# Binding an aromatic loop on a Chryseobacterium DUF6630 protein

A loop phenylalanine, set beside a second phenylalanine on an otherwise largely acidic surface, marked this site on the DUF6630 domain-containing protein from Chryseobacterium. All structures and outcomes here came from computational prediction, and none was tested experimentally.

Target: MEKYREILEILVRDQDYVKYALDRLKDVATNPENYEDAFFRLPSINSDLVWLQFTDDLLENNYAFEVDWKENYTEVKKQIENSFRKKGISKTIERDNYLFDLEAKDYFPKVNQLLSETTFSLMYVDIDSDSYVTVLIFKSEIKILQSLDERIKLY

Starting binder: RYRQLPVTSANRRQLDRNARALERYLEDGEESRDFRHLLEFMPDYGPRTLAEFREYYREFRAAYRAAQQ

Folding the sequences together gives this model.
């Protein structure tokens, strides 16, 4: 649970939420039988129930956003700009028409290149899914997150 | 055998992933990660099971929309 506390403290600036989320993760870890139907999928080696609950709590509280691997850049741009607003940052990403022809695996690295002049990067939480659970991270925190759990990946 | 799941956002998210994966499988045979999760959760997935999932998903989405009011 200590790594989850450190991850949540980086991803979330609301200490009441961090405490609530940690208590839920502890309940999942100690009472997994109560969560077998919570996700409509079986857990896998790299996506155990605790990891799935952690991820879903982020999505439910808008600390992360979900991008299907075939999702068009139009939706991703909106979600990134919404993430800036939630952090109190008034920034927009310049439109780049060639990104609209790409799939997620190709446009995400390019979006991170467009963010190179900012203090932010996009990372995703890997839940062994067709969806990328995407988070906006300070560049200074990328290495810390990767050292805490390798399932938090850079685009 | 399907179970009636609580009408929650978490279940809606995974059912949306499963439905999208099923439609892609039916369109071009793609066996994606979420398609495999759908099959593993329903190990007896023949044509009847898939039709049952599509009906269940439609009903779940209707219940979810009603709960959002």
């Amino acid at each position: 649970m200590e790594k989850y506390r450190e991850i949540l403290e980086i991803l979330v600036r609301d200490q009441d939420y961090v405490k609530y989320a940690l208590d839920r993760l502890k309940d999942v870890a100690t009472n997994p039988e109560n969560y077998e139907d919570a996700f409509f999928r079986l857990p896998s080696i790299n996506s155990d129930l605790v990891w799935l609950q952690f991820t879903d709590d982020l999505l439910e509280n808008n600390y992360a956003f979900e991008v299907d691997w075939k999702e068009n850049y139009t939706e991703v741009k909106k979600q990134i700009e919404n993430s800036f607003r939630k952090k109190g940052i008034s920034k927009t990403i310049e439109r780049d028409n060639y990104l609209f022809d790409l799939e997620a695996k190709d446009y995400f690295p390019k979006v991170n290149q467009l963010l190179s002049e900012t203090t932010f990067s996009l990372m995703y939480v890997d839940i062994d899914s067709d969806s990328y659970v995407t988070v906006l991270i300070f560049k200074s925190e990328i290495k810390i997150l990767q050292s805490l759990d390798e399932r938090i990946k850079l685009y | 055998r399907y179970r009636q799941l609580p009408v929650t956002s978490a279940n809606r998210r995974q059912l949306d992933r499963n439905a999208r994966a099923l439609e892609r499988y039916l369109e071009d045979g793609e066996e994606s990660r979420d398609f495999r999760h759908l099959l593993e959760f329903m190990p007896d997935y023949g044509p009847r099971t898939l039709a049952e999932f599509r009906e269940y998903y439609r009903e779940f989405r209707a219940a979810y929309r009603a709960a959002q009011q």

The 69-residue minibinder began with L5, Q14, L15 and F41 against that phenylalanine, target F40. Its first helix offered R13, R17, R20 and R24 to target D56, E60, E66 and D68, while binder residues 32–34 met the target's D128–D130 loop. Each mutant was built on the best design so far, the incumbent, and compared with it. All swaps were in the binder.

## 1. N11K + E40A

N11K + E40A scored level with the starting design, which remained the incumbent. In helix 1, K11 rested on target A38 and F40, which asparagine had only grazed. Position 40 in helix 2 brushed target L42 before and after. Binder R3 lost its salt bridge to target D37, perhaps offsetting any gain.

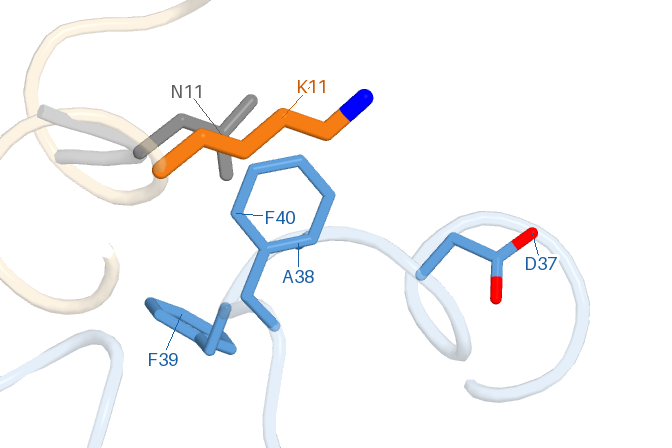
N11K beside target D37–F40, with the old side chain gray, the new one orange and target residues blue. In every panel, a dashed line is a polar contact in that particular model; the discussion ignores those that don't recur across predictions.

## 2. N11K + N18Y + P47V

The calculation favored N11K + N18Y + P47V, which became the incumbent. K11 now hydrogen-bonded to the backbone of target D37 and lay against F40. Neither Y18 in helix 1 nor V47 in a loop held a lasting contact, but binder Q14 gained a hydrogen bond to target F40's backbone and Y45 joined the packing there. A better fit around that loop may explain the gain, though no single swap could be credited.

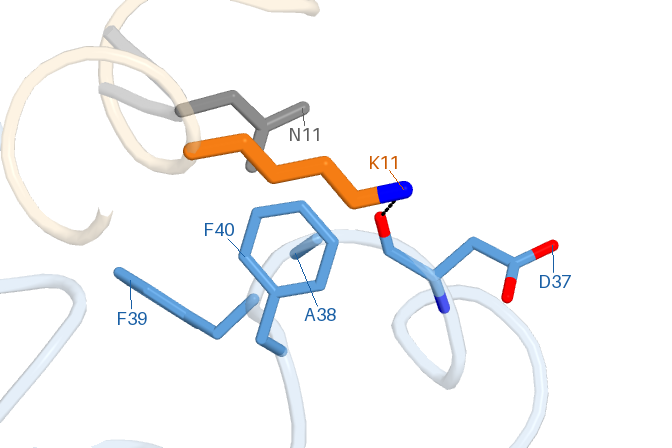
N11K with target D37, A38, F39 and F40.

## 3. A10F + R13P + E30L

A10F + R13P + E30L scored far below the incumbent. R13 had formed salt bridges with D56 and E60 on a target helix; proline lost them and probably strained binder helix 1. Position 10 moved from target F39 to F40, and L30 scarcely reached target W69, where E30 had rested.

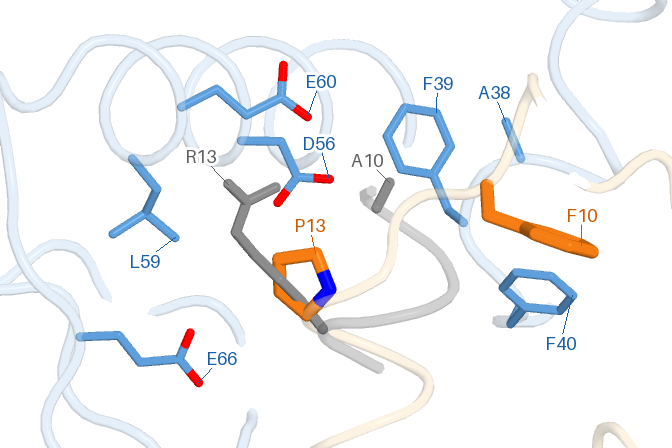
R13P and A10F near target F39, F40, D56 and E60.

## 4. Q14H + R33T

The calculation could not separate Q14H + R33T from the incumbent, so neither swap was kept. H14 stayed against the target's phenylalanines, hydrogen-bonding to the backbone of F39 instead of F40. T33, in helix 2, preserved arginine's packing on target D128 and S129 and its backbone hydrogen bond to D130. Those contacts apparently did not require a long, positive side chain.

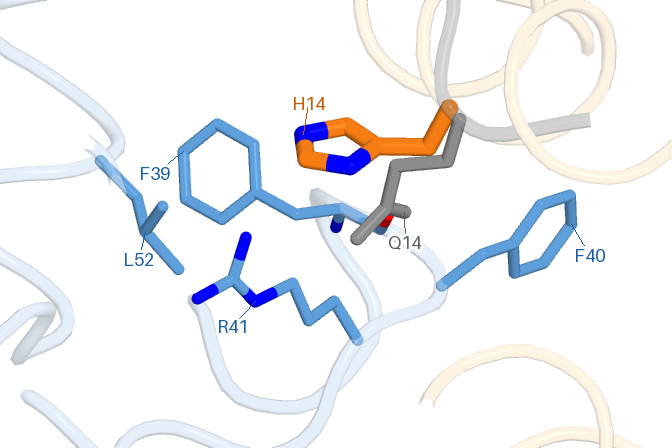
Q14H beside target F39, F40 and R41.

## 5. A21Y + H37Y

A21Y + H37Y was expected to be a much weaker binder. Alanine 21 had only skimmed target D130, whereas tyrosine reached D68, W69, D130 and S131. Y37 leaned on target R41 but lost histidine's hydrogen bond to the D128 backbone. Binder R20 also lost its salt bridge to target E66, so the added bulk may have displaced more useful contacts than it made.

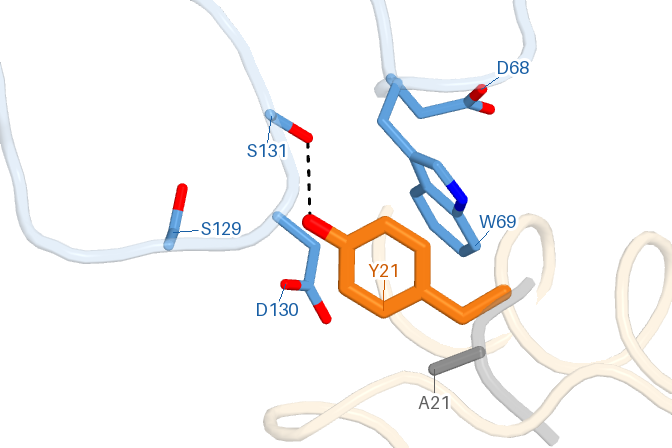
A21Y among target D68, W69, D130 and S131.

## 6. Q14L + L26R + L38A

Q14L + L26R + L38A was disfavored. Leucine 14 kept contact with target F39 but lost F40, including the backbone hydrogen bond that its nonpolar side chain could not supply. Positions 26 and 38 made no consistent target contact in either form, although removing their leucines may have loosened the binder's fold.

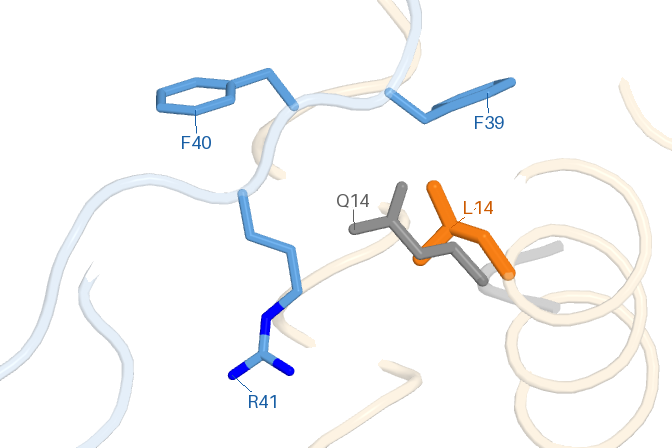
Q14L next to target F39, F40 and R41.

## 7. R13Y + F41L

R13Y + F41L scored well below the incumbent. Tyrosine still touched target D56 and L59 and hydrogen-bonded to E60, but a neutral ring could not replace arginine's salt bridges. In helix 2, L41 met target R41, whereas phenylalanine had met F40. Either the lost charge or the lost aromatic pairing could have been costly.

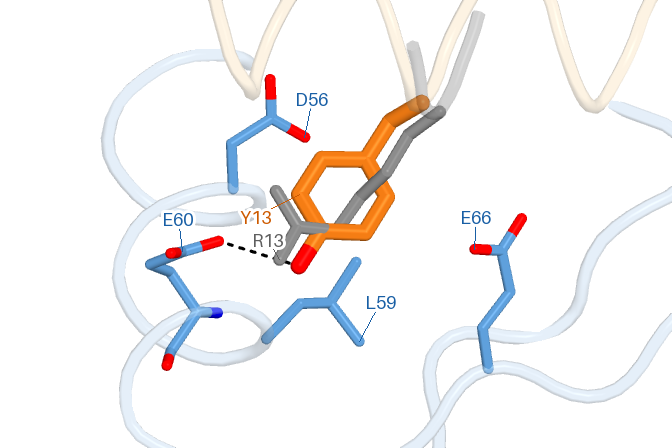
R13Y facing target D56, L59 and E60.

## 8. L15W + E40V + Y56W

The model expected L15W + E40V + Y56W to be a weaker binder. W15 lay against target F40 as leucine had, but W56 in helix 3 lost tyrosine's contact with it, and binder Q14 stopped packing there too. Position 40 remained clear of the target. Larger rings may have fitted poorly around the phenylalanine.

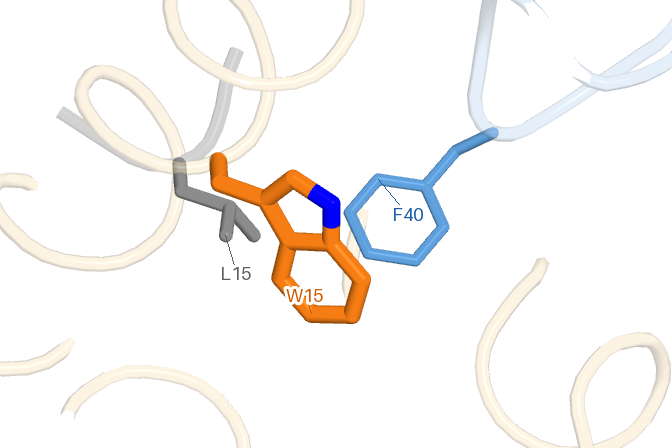
L15W against target F40.

## 9. R13Y + R33Y

R13Y + R33Y was strongly disfavored. The model could not place this mutant reliably, so its contacts were unknown. The swaps removed positive charge facing target D56 and E60 and beside the D128–D130 loop. Since threonine had been tolerated at 33, suspicion fell more on losing R13, though tyrosine's bulk at 33 could also have hurt.

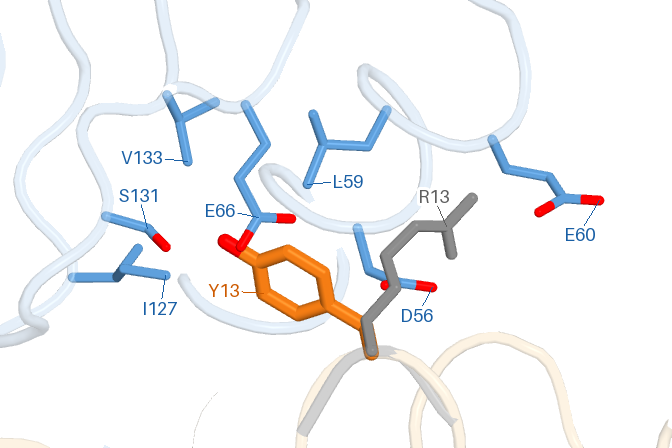
R13Y near target D56, L59 and E60, with the mutant superimposed on the incumbent's pose.

## 10. Q14M + L15S + R17K

Q14M + L15S + R17K scored far lower than the incumbent. K17 retained arginine's salt bridge to target E66 and added hydrogen bonds to S129 and S131. However, M14 lost both packing and hydrogen bonding with target F40, and the small S15 hardly reached the ring that leucine had covered. Uncovering F40 was a plausible cause.

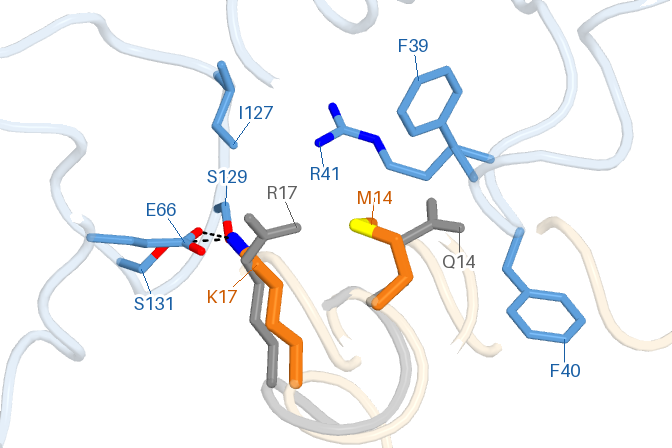
R17K and Q14M with target F39–R41, E66, S129 and S131.

## 11. R13E + S32G

R13E + S32G was predicted to be a far weaker binder. No dependable complex emerged. Glutamate put negative charge where arginine had paired with target D56 and E60, making repulsion likely. Glycine removed the side chain of loop residue S32, which had hydrogen-bonded to target D130.

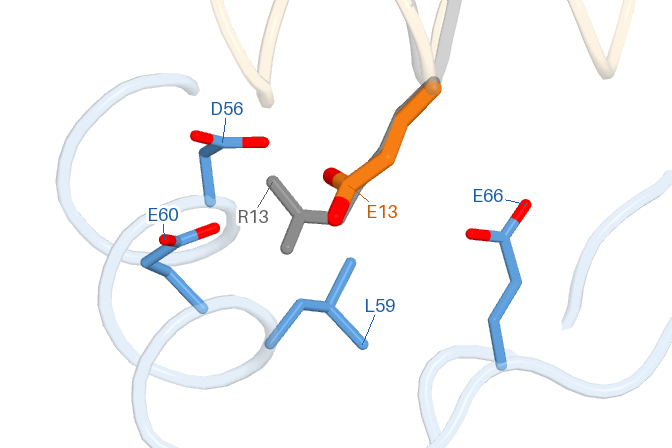
R13E near target D56 and E60, with the mutant overlaid on the incumbent's pose.

## 12. K11E + R33D

The calculation heavily disfavored K11E + R33D. Its placement was too uncertain to read contacts from. K11 had bonded to the backbone of target D37, and R33 had lain along D128–D130. Both swaps reversed a charge beside target aspartates, which probably made those surfaces repel.

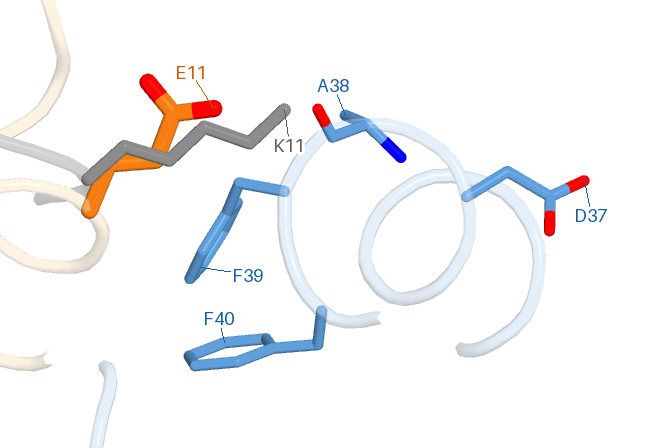
K11E by target D37, A38, F39 and F40.

## 13. E30W + S32V

E30W + S32V also scored far below the incumbent. The model found no convincing arrangement for it. In the binder's loop, E30 had rested on target W69 and S32 had hydrogen-bonded to D130. Valine lacked serine's hydroxyl, and the two hydrophobic replacements may have disturbed the loop's shape.

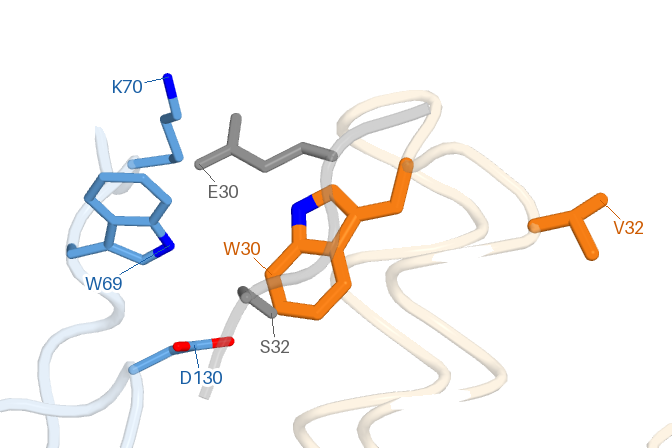
E30W and S32V near target W69, K70 and D130, with the mutant mapped onto the incumbent's pose.

## 14. R13A + R20N + F60Y

R13A + R20N + F60Y was expected to bind much more weakly. A13 no longer engaged target D56 or E60. N20 only brushed target D68, whereas R20 had formed salt bridges with it and E66. Y60 in helix 3 lost phenylalanine's contact with target F40. The binder shifted, consistent with losing anchors along the acidic surface.

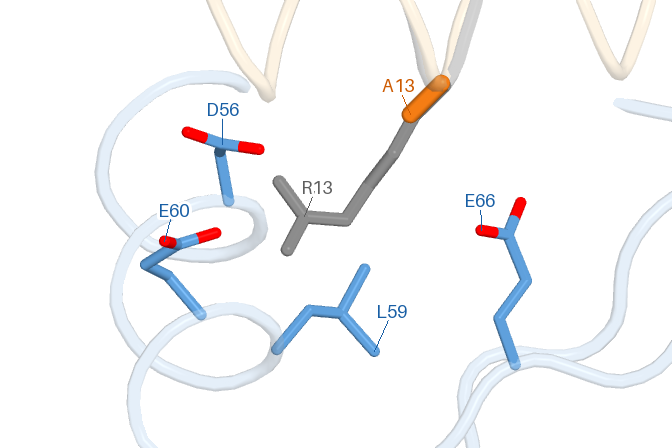
R13A opposite target D56, L59 and E60.

## 15. Q14E + R17M

Q14E + R17M was disfavored by a wide margin. Its binding mode remained unresolved. Methionine could not reproduce R17's salt bridge to target E66. Glutamate resembled Q14 in shape but lacked its hydrogen-bond donor and brought negative charge to the target's F39–F40 loop.

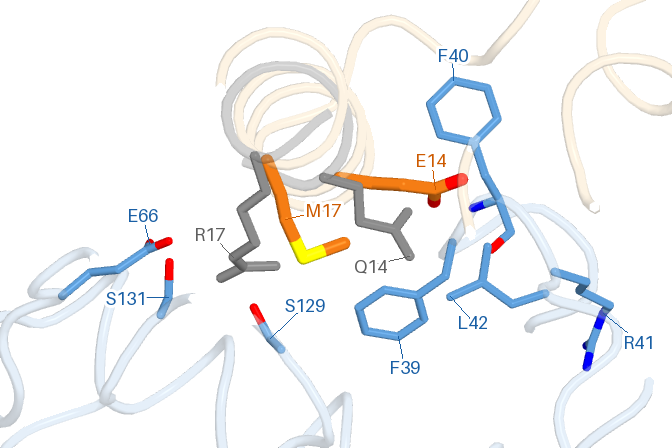
Q14E and R17M near target F39, F40 and E66, with the mutant aligned to the incumbent's pose.

## 16. R24Y + D34S + F60W

R24Y + D34S + F60W scored much lower than the incumbent. Y24 exchanged a salt bridge to target D68 for a hydrogen bond and wider packing. S34 relieved a like-charge approach to target D130 but lost aspartate's contacts with S129. W60 still touched target F40, while binder Y56 no longer did. Removing an apparent repulsion was not enough to rescue this combination.

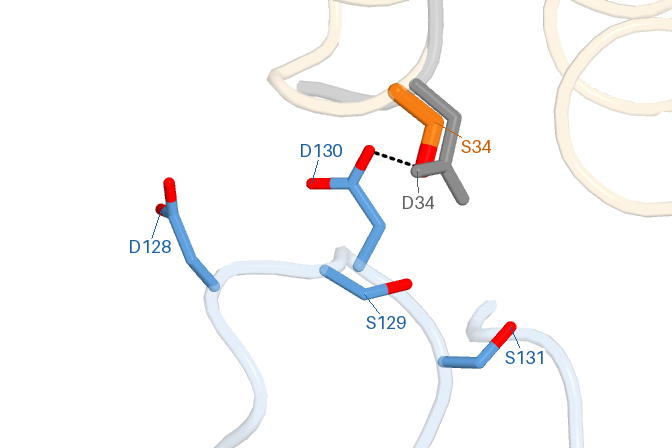
D34S beside target D128–S131.

## 17. L5Y + D34H + F60M

The prediction made L5Y + D34H + F60M a far weaker binder. No trustworthy complex was obtained. Loop residue L5 had held no regular contact in the incumbent, but D34 had hydrogen-bonded to target S129 and D130, and F60 had touched target F40. Histidine may have disrupted that polar network, though the cause remained open.

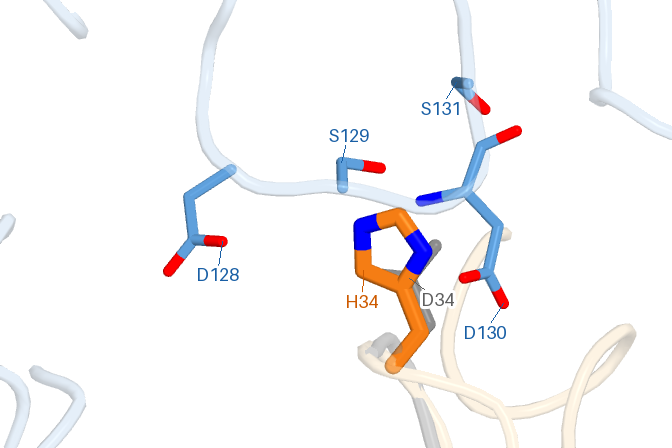
D34H near target S129 and D130, with the mutant placed on the incumbent's pose.

## 18. P43A + E59D

P43A + E59D scored above the incumbent and replaced it. Neither position held a target contact before or after. Elsewhere, binder Y18 gained a hydrogen bond to target F40's backbone and Y45 to target D37, while K11 and Q14 lost theirs to that loop. Replacing proline may have steadied helix 2, but E59D in helix 3 could also have contributed.

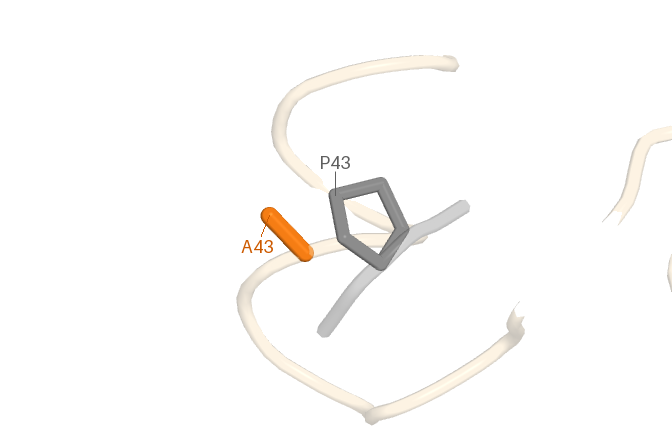
P43A, with no target residue close enough to draw.

## 19. Y18F + E40P + F60N

Y18F + E40P + F60N was strongly disfavored against the new incumbent. Lacking a hydroxyl, F18 lost the hydrogen bond to target F40's backbone and settled against L42. Position 40 moved from target L42 to P43, and proline probably strained helix 2. N60 lost phenylalanine's faint contact with target F40.

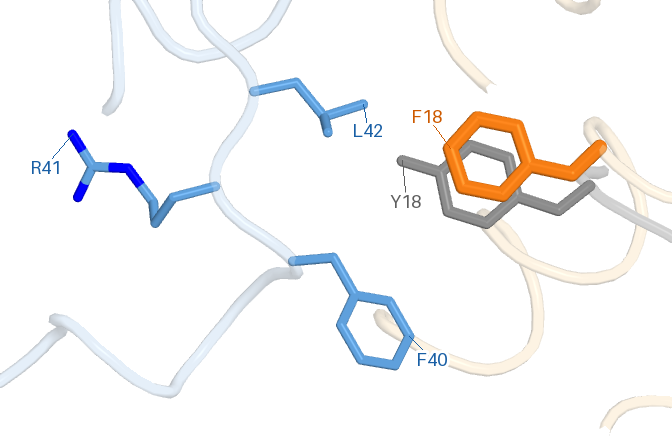
Y18F alongside target F40, R41 and L42.

## The best design

Mutant 18 finished best, carrying N11K + N18Y + P43A + P47V + E59D. It scored far above the start, with a confidently modelled interface.

Final binder: RYRQLPVTSAKRRQLDRYARALERYLEDGEESRDFRHLLEFMADYGVRTLAEFREYYRDFRAAYRAAQQ

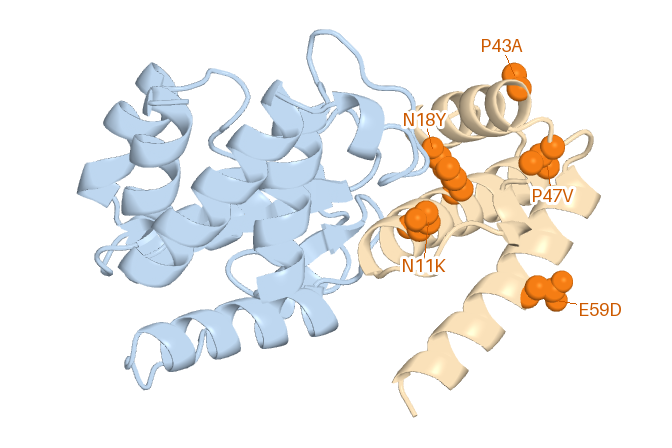
The final complex, with the target pale blue, the binder pale orange and side chains changed from the start as orange spheres.

## What this target wants

The predictions favored surrounding target F40 with hydrophobic surface from binder L5, K11, L15, F41, Y45 and Y56, together with polar groups able to reach its loop. Glutamine or histidine suited binder position 14, and Y18 supplied a hydrogen bond to the target backbone. Mutants that introduced tryptophan around F40, shrank L15 or replaced binder F60 fared worse.

Along helix 1, the calculation favored long, positive side chains: R13 for target D56 and E60, R17 and R20 for E66, and R20 and R24 for D68. Every mutant lacking R13 fell sharply. At the target's D128–D130 loop, the preferred binder residues were the hydrogen-bonding S32, D34 and H37, with arginine or threonine at 33.

The predictions argued against new acids facing the site, prolines introduced into helices, and bulk added at the expense of polar contacts. Because every mutant combined swaps, these preferences remain inferences about individual positions.